# Reshaping a nanobody against cytidylate kinase

The starting design is a nanobody that meets its target, cytidylate kinase, with all three CDR loops.

Target sequence: MKIDIIGAVGSGKTTLAHRIAEKFNIPCYEQDNIVWMRTSKGDVRRPDDEIENMFINILTSDNWVIEGSPRKLLKKRYEYSEYIIFLDTNSLLRLYRILRRWIRQRIGKESYNTKPTLRFLWMNIKWHFEFNNEKKMLMLELLQCGVRYKRFTNGRDAIDFCYSTYKRKCGS

Starting nanobody: QVQLVESGGGLVQPRGSLRLSCAASGFTSSIDYISWYRQAPGKEREMVSTIIIEDGLTNYSDSVKGRFTISRDNAKNTVYLHMNSLKPEDTAVYYCNANTPYGDPWGQGTQVTVSS

Here is the predicted structure of the unmutated complex.
């Protein structure tokens, strides 16, 4: 079972990835934990060759879920995926979730990997709008490579797809 | 769930034009994108063009770029393939295929023949 989950910041892709990984008892990998080294002094981007090597080691393993926004460097993951799930949640809902999560992190009601500064909030808002602009190029690239994806507007329908697909393959 | 019916194939002279139609019925709101494929005698089926239903984004294989145009009519749940400057090597059975969460149905195919 090899599933790739793509979506914008605030789409719910991380929650979806962890729920799928738990339900099927398989490893879950967040793309940002591969791209960024988490240090006590902040996040440091790994060299490209280190990122690619870590990624290929995961992709060649038997079972995995990878989640993350599309990145040009990491397009090879799509060749290894059995399914690519595009979690395309409502743009206004995503923006609301970004703001809500940031506020909850500021007041201590939600954990975080990156300190919830005003700069980080602005970066997440900027990334939200940049994803909408880059979505078209990624979708064209996937289709040109013959890579097929399944689009869902919410995580529940994506989980239902996974259940019916893998349960049907096993239980037929 | 989703059924697809192709139409508009036929015999056409070189450098001629033809419009194929892919009419979708059933649970058409579930369709994320529709692709045209073609299969020439003795060859494997190859992708020709794709349209993403919600966004209107399009893609073309290198062999048809600049000659073929894919489009959709939302009101009719129909996708068109406008083929211009047709060549003998475009002779094939053309199929449409829909991508949905519940399956990827194929149409029956429509024959396009470009005379010698």
């Amino acid at each position: 079972m090899k599933i790739d989950i793509i979506g914008a910041v605030g789409s719910g892709k991380t929650t979806l990835a962890h729920r799928i990984a738990e339900k099927f008892n398989i490893p879950c990998y967040e793309q940002d934990n591969i791209v960024w080294m988490r240090t006590s002094k902040g996040d440091v981007r790994r060299p490209d060759d280190e990122i690619e090597n870590m990624f290929i080691n995961i992709l060649t393993s038997d079972n995995w879920v990878i989640e993350g926004s599309p990145r040009k460097l990491l397009k090879k993951r799509y060749e290894y995926s059995e399914y690519i799930i595009f979690l395309d949640t409502n743009s206004l809902l995503r923006l609301y979730r970004i703001l809500r999560r940031w506020i909850r992190q500021r007041i201590g009601k939600e954990s975080y990997n990156t300190k919830p500064t005003l700069r980080f909030l602005w970066m997440n808002i900027k990334w939200h709008f940049e994803f909408n602009n880059e979505k078209k190029m990624l979708m064209l690239e996937l289709l040109q490579c013959g890579v097929r994806y399944k689009r869902f507007t919410n995580g529940r329908d994506a989980i239902d797809f996974c259940y019916s697909t893998y349960k049907r393959k096993c239980g037929s | 769930q989703v059924q697809l019916v192709e139409s508009g194939g036929g015999l056409v002279q070189p450098r001629g034009s033809l419009r194929l139609s892919c009419a979708a019925s059933g649970f058409t709101s579930s369709i994320d994108y529709i692709s045209w494929y073609r299969q020439a005698p003795g060859k494997e089926r190859e992708m020709v063009s794709t349209i993403i239903i919600e966004d209107g984004l399009t893609n073309y294989s290198d062999s048809v770029k600049g000659r073929f145009t894919i489009s959709r009519d939302n009101a009719k749940n129909t996708v068109y393939l406008h083929m211009n400057s047709l060549k003998p090597e475009d002779t094939a059975v053309y199929y449409c295929n829909a991508n949905t969460p519940y399956g990827d149905p194929w149409g029956q195919g429509t024959q396009v023949t470009v005379s010698s």

Numbering runs sequentially along each chain, with no antibody scheme. All structures and outcomes here come from comparing computed models, not from measurements.

The nanobody's CDR2 rests on a target helix bearing Lys136, Met139, Leu143 and Gln144. CDR1 and CDR3 follow a neighbouring loop and strand, Arg148 to Phe152, making hydrogen bonds and salt bridges. Each round swaps nanobody residues in the parent, the best design so far.

## Round 1: Leu57 to Phe, Thr100 to Leu

Do two bulkier side chains help?

Prediction: The pair ranks worse. In the parent, CDR2's Leu57 leans on target Lys136, and CDR3's Thr100 hydrogen-bonds through its backbone to target Lys150. The variant has no reliable pose, so contacts cannot explain the loss.

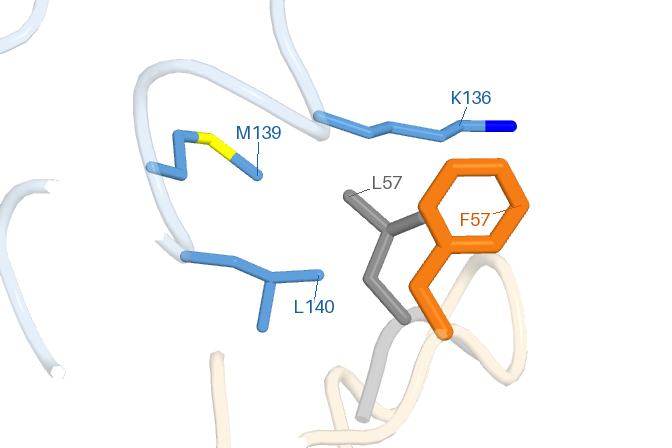
Leu57 to Phe near target Lys136, Met139 and Leu140, with the old side chain gray, the new one orange and target residues blue. In every panel, a dashed line is a polar contact in that particular model; the text goes by what most predictions agree on, which may be fewer bonds.

## Round 2: Leu57 to Phe, Tyr102 to Phe

What about phenylalanines in both CDR2 and CDR3?

Prediction: The modelled interaction gets weaker. Tyr102 has no consistent target contact to lose, and the variant's placement is uncertain. Both rounds so far share Phe57, but neither tests it alone.

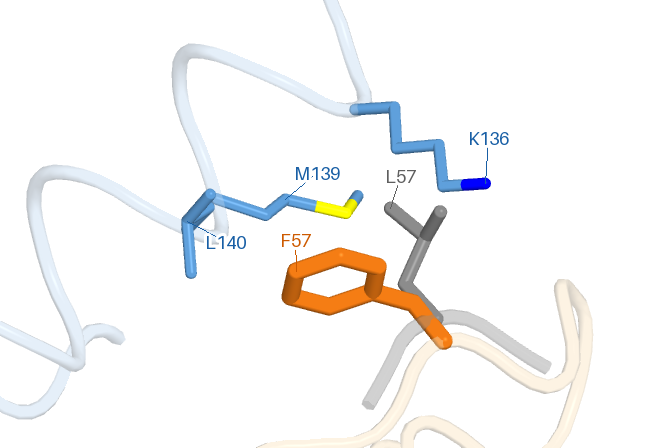
Leu57 to Phe beside target Lys136, Met139 and Leu140.

## Round 3: Tyr33 to Leu, Leu57 to Phe

Can CDR1 give up a ring while CDR2 gains one?

Prediction: This variant comes out far behind, without a dependable pose. Tyr33 nestles against target Leu143, Arg148 and Tyr149 and hydrogen-bonds to Tyr149's backbone. Leucine has neither ring nor hydroxyl, which may explain the larger drop.

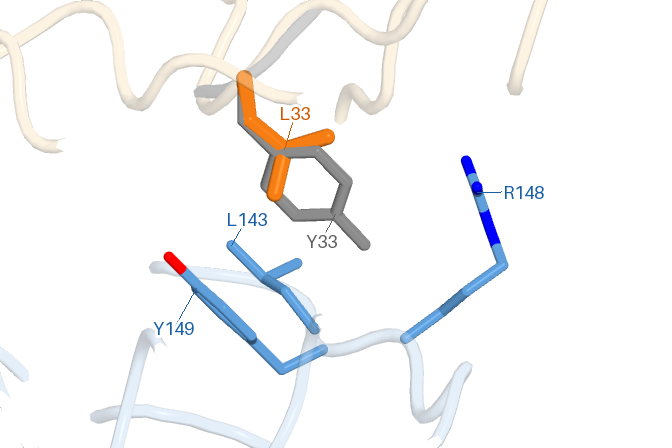
Tyr33 to Leu, overlaid on the parent's pose, with target Leu143, Arg148 and Tyr149.

## Round 4: Tyr33 to Phe, Asp104 to Glu

How do two conservative swaps fare?

Prediction: They are predicted to diminish binding. Phenylalanine drops Tyr33's hydroxyl, while glutamate lengthens the CDR3 acid that pairs with target Arg148 and Lys150. Either could upset polar geometry, though the new pose is too uncertain to tell.

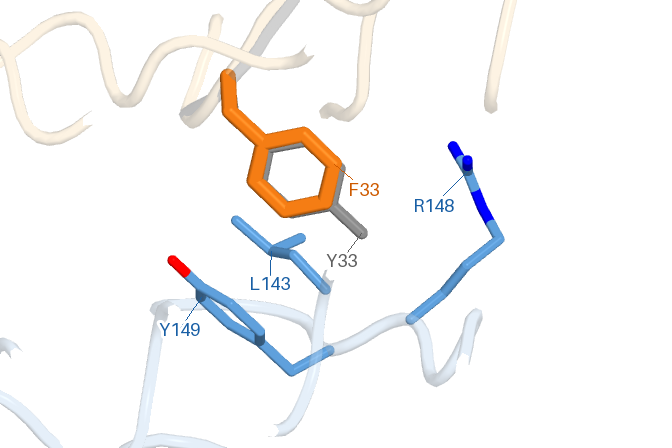
Tyr33 to Phe, superimposed on the parent's pose, with target Leu143, Arg148 and Tyr149.

## Round 5: Ile52 to Asp, Thr100 to Leu

What happens with an acid in CDR2 and a leucine in CDR3?

Prediction: The design ranks far worse and finds no convincing placement. Ile52 sits against target Met139 and Leu143. A charge on that greasy patch would shed water with no partner to compensate, a plausible cause.

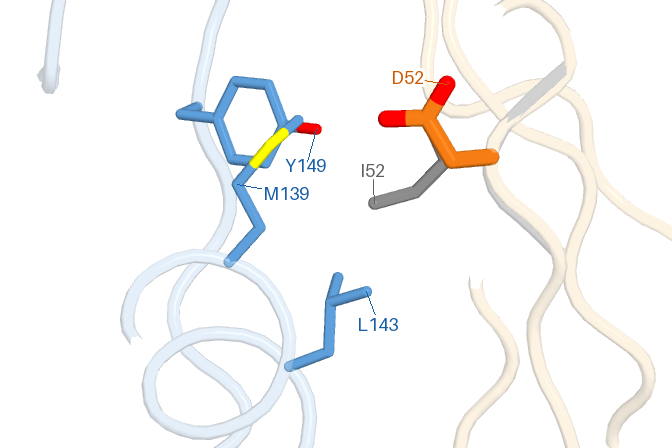
Ile52 to Asp, placed on the parent's pose, with target Met139, Leu143 and Tyr149.

## Round 6: Thr50 to Val, Asn99 to Tyr

Can two small polar residues become more hydrophobic?

Prediction: The swaps are predicted to destabilize the complex. CDR2's Thr50 touches target Leu143, and CDR3's Asn99 hydrogen-bonds to the backbone of target Tyr149. Valine keeps threonine's shape, whereas tyrosine may be too large to preserve that bond, but no trustworthy pose confirms this.

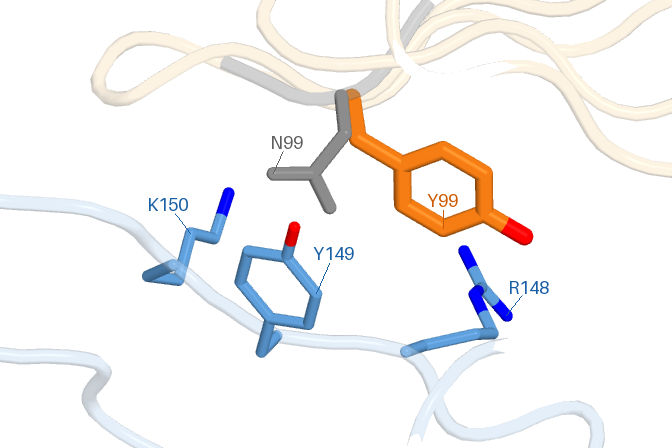
Asn99 to Tyr beside target Arg148, Tyr149 and Lys150.

## Round 7: Thr100 to Leu, Tyr102 to Phe

What do these two CDR3 swaps do together?

Prediction: The modelled interaction gets stronger, and this becomes the parent. Where Tyr102 had no regular partner, Phe102 settles against target Phe152, Asp160 and Phe161. Leu100 keeps the backbone bond to target Lys150, and the nanobody's Gly103 adds another.

A ring without a hydroxyl may suit this partly aromatic patch. Yet each swap lost earlier in other company, so the credit belongs to the pair.

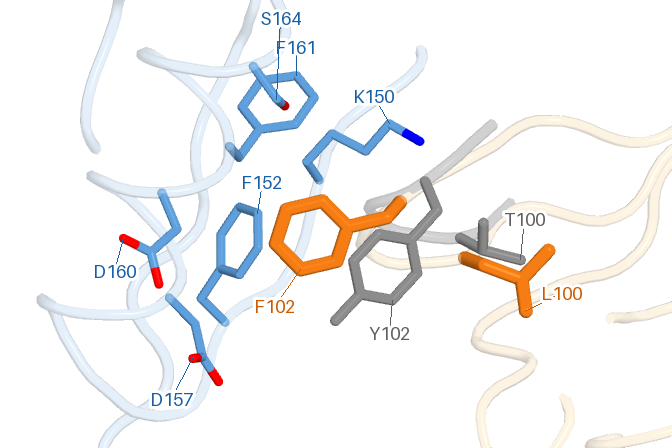
Tyr102 to Phe and Thr100 to Leu, with target Lys150, Phe152, Asp157, Asp160, Phe161 and Ser164.

## Round 8: Leu57 to Asp, Asp104 to Gly

What if CDR2 gains an acid and CDR3 loses one?

Prediction: The pair comes out far behind, with its placement unresolved. Glycine cannot make Asp104's salt bridges to target Arg148 and Lys150. Aspartate at 57 also removes the hydrophobic surface resting on target Lys136, so both swaps could contribute.

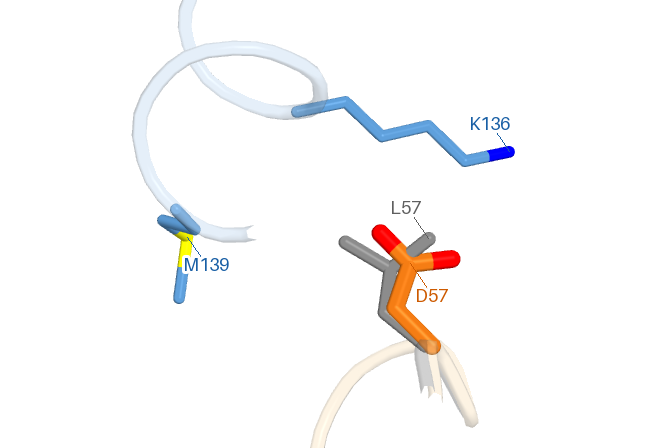
Leu57 to Asp, overlaid on the parent's pose, with target Lys136 and Met139.

## Round 9: Asp32 to Leu, Phe102 to Met

Do aliphatic side chains suit these CDR1 and CDR3 positions?

Prediction: They are predicted to diminish binding sharply. Leucine removes a negative charge beside target Arg151, and flexible methionine replaces the flat ring against target Phe152 and Phe161. Both are plausible costs, but there is no firm pose to inspect.

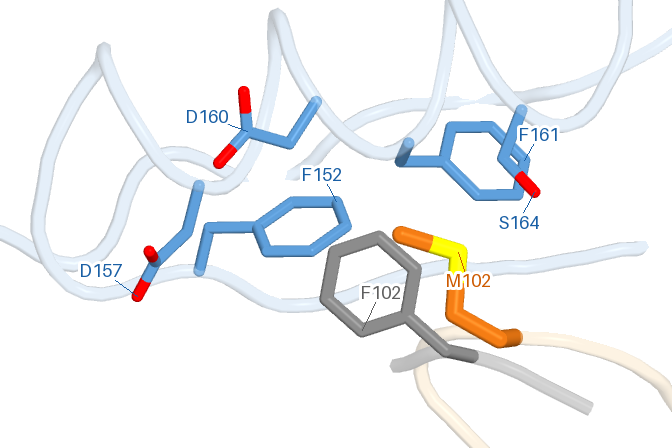
Phe102 to Met among target Phe152, Asp157, Asp160, Phe161 and Ser164.

## Round 10: Asp32 to Lys, Thr58 to Val

How does a charge reversal fare alongside a shape-preserving swap?

Prediction: The design ranks far worse and lacks a credible pose. CDR2's Thr58 only grazes target Leu140, while Asp32 lies against target Arg151. Repulsion between lysine and that arginine seems the likelier problem.

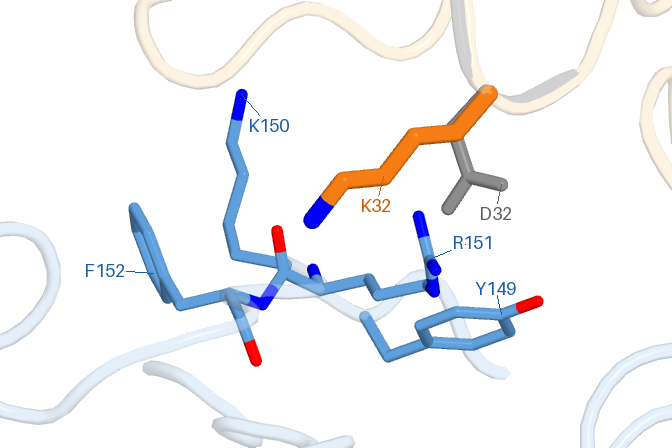
Asp32 to Lys, superimposed on the parent's pose, with target Tyr149, Lys150, Arg151 and Phe152.

## Round 11: Tyr33 to Met, Asn59 to Phe

What if a ring leaves position 33 and another arrives at 59?

Prediction: The modelled interaction weakens, and the placement is doubtful. Methionine cannot reproduce tyrosine's hydroxyl bond to the backbone of target Tyr149. Phenylalanine, meanwhile, brings nonpolar bulk where CDR2's Asn59 meets the polar target Gln144.

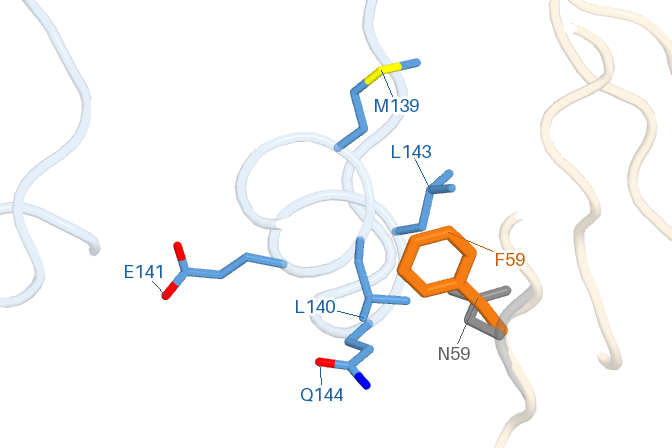
Asn59 to Phe, placed on the parent's pose, with target Met139, Leu140, Glu141, Leu143 and Gln144.

## Round 12: Asp32 to Ser, Thr50 to Arg

Does a more positive nanobody do better?

Prediction: These swaps are predicted to destabilize the complex greatly, and no clear pose emerges. Serine gives up the charge beside target Arg151. Arginine is probably too long and too polar for Thr50's spot against target Leu143.

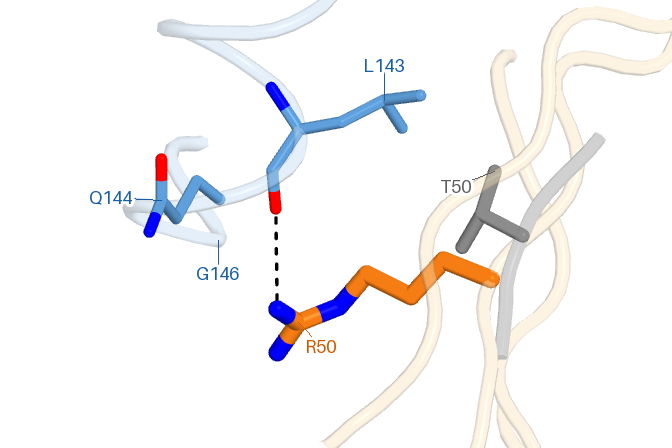
Thr50 to Arg near target Leu143, Gln144 and Gly146.

## Round 13: Ile34 to Val, Asp55 to Phe

What comes of trimming CDR1 and adding a ring to CDR2?

Prediction: The pair ranks better and is carried forward. Neither old residue holds a lasting target contact, nor does Val34. Phe55, however, lies across target Lys135, Lys136 and Met139, where methionine and the lysines' carbon chains offer nonpolar surface. That probably drives the gain, though it is not tested alone.

Elsewhere, the nanobody's Glu54 gains a salt bridge to target Lys135 and Asp32 reaches target Tyr149, while Asn59 loses touch with target Gln144.

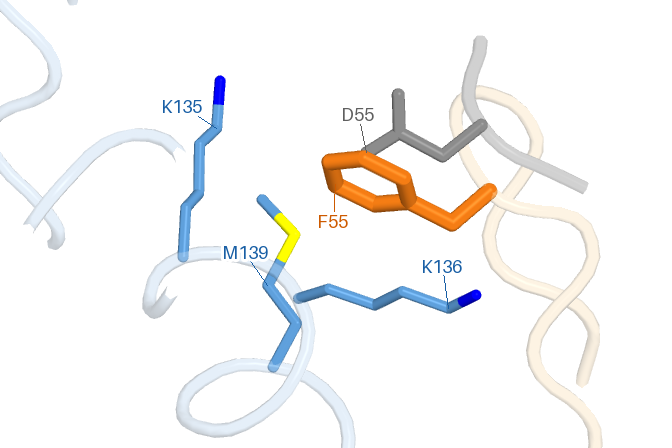
Asp55 to Phe with target Lys135, Lys136 and Met139.

## Round 14: Leu57 to Phe, Gly103 to Asp

How does Phe57 fare alongside a new CDR3 acid?

Prediction: The combination is predicted to boost binding and becomes the parent. Phe57 covers target Lys136 and Leu140, as leucine did, and Asp103 keeps glycine's backbone bond to target Lys150. The nanobody's Asp32 regains a salt bridge to target Arg151.

These contacts only partly explain the gain. Extra negative charge may suit this basic stretch of target. Phe57 appeared in three losing pairs, so any benefit from it seems to depend on context.

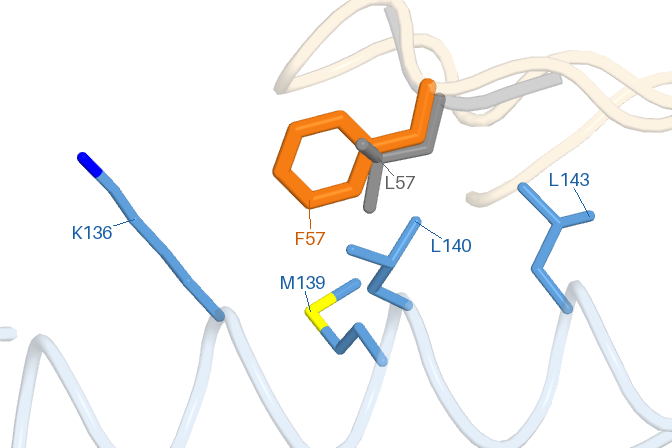
Leu57 to Phe with target Lys136, Met139, Leu140 and Leu143.

## Round 15: Asp32 to Glu, Pro101 to Arg

Do longer charged side chains help CDR1 and CDR3?

Prediction: The variant comes out behind. Glu32 retains aspartate's contacts with target Tyr149 and Arg151. Arg101 still touches target Phe152 and adds a salt bridge to target Asp157, and the nanobody's Glu54 no longer sits near the like-charged target Asp88.

However, the nanobody's Phe102 loses contact with target Phe152 and Asp157. Proline's rigidity may have held that ring in place, and the new charge pair apparently does not compensate.

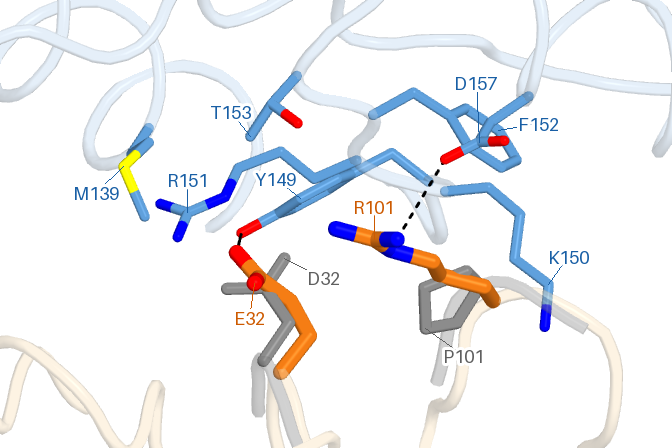
Asp32 to Glu and Pro101 to Arg, with target Met139, Tyr149, Lys150, Arg151, Phe152, Thr153 and Asp157.

## The final design

The best design comes from round 14 and carries Ile34 to Val, Asp55 to Phe, Leu57 to Phe, Thr100 to Leu, Tyr102 to Phe and Gly103 to Asp. It ranks far better than the start, with moderate confidence in its predicted interface.

Final nanobody: QVQLVESGGGLVQPRGSLRLSCAASGFTSSIDYVSWYRQAPGKEREMVSTIIIEFGFTNYSDSVKGRFTISRDNAKNTVYLHMNSLKPEDTAVYYCNANLPFDDPWGQGTQVTVSS

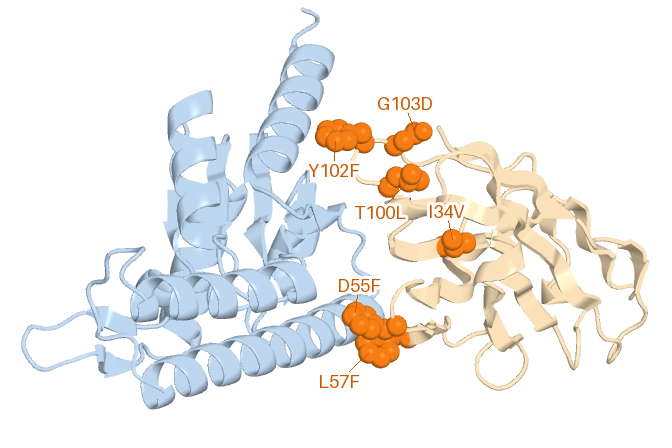
The final complex, with the target pale blue, the nanobody pale orange and the changed side chains as orange spheres.

## What this target wants

Along the target helix from Lys135 to Leu143, the predictions favor hydrophobic cover from nanobody Ile52, Phe55 and Phe57, with a compact Thr50. Against target Phe152 and Phe161, they favor Phe102, flanked by Leu100 and Pro101 on one side and Asp103 on the other.

The target's basic residues call for acids: nanobody Asp32 for Arg151, Glu54 for Lys135 and Arg151, and Asp104 for Arg148 and Lys150. Hydrogen bonds secure the same stretch. Nanobody Tyr33 and Asn99 bond to target Tyr149's backbone, Tyr37 and Asn97 to Arg148, and the backbone at 100 and 103 to Lys150.

The predictions argue against charges at nanobody positions 50, 52 and 57, against replacing Tyr33, Asp32 or Asp104, and against trading ring packing for a salt bridge. Since every swap came with a partner, the evidence is firmer for combinations than for any single residue.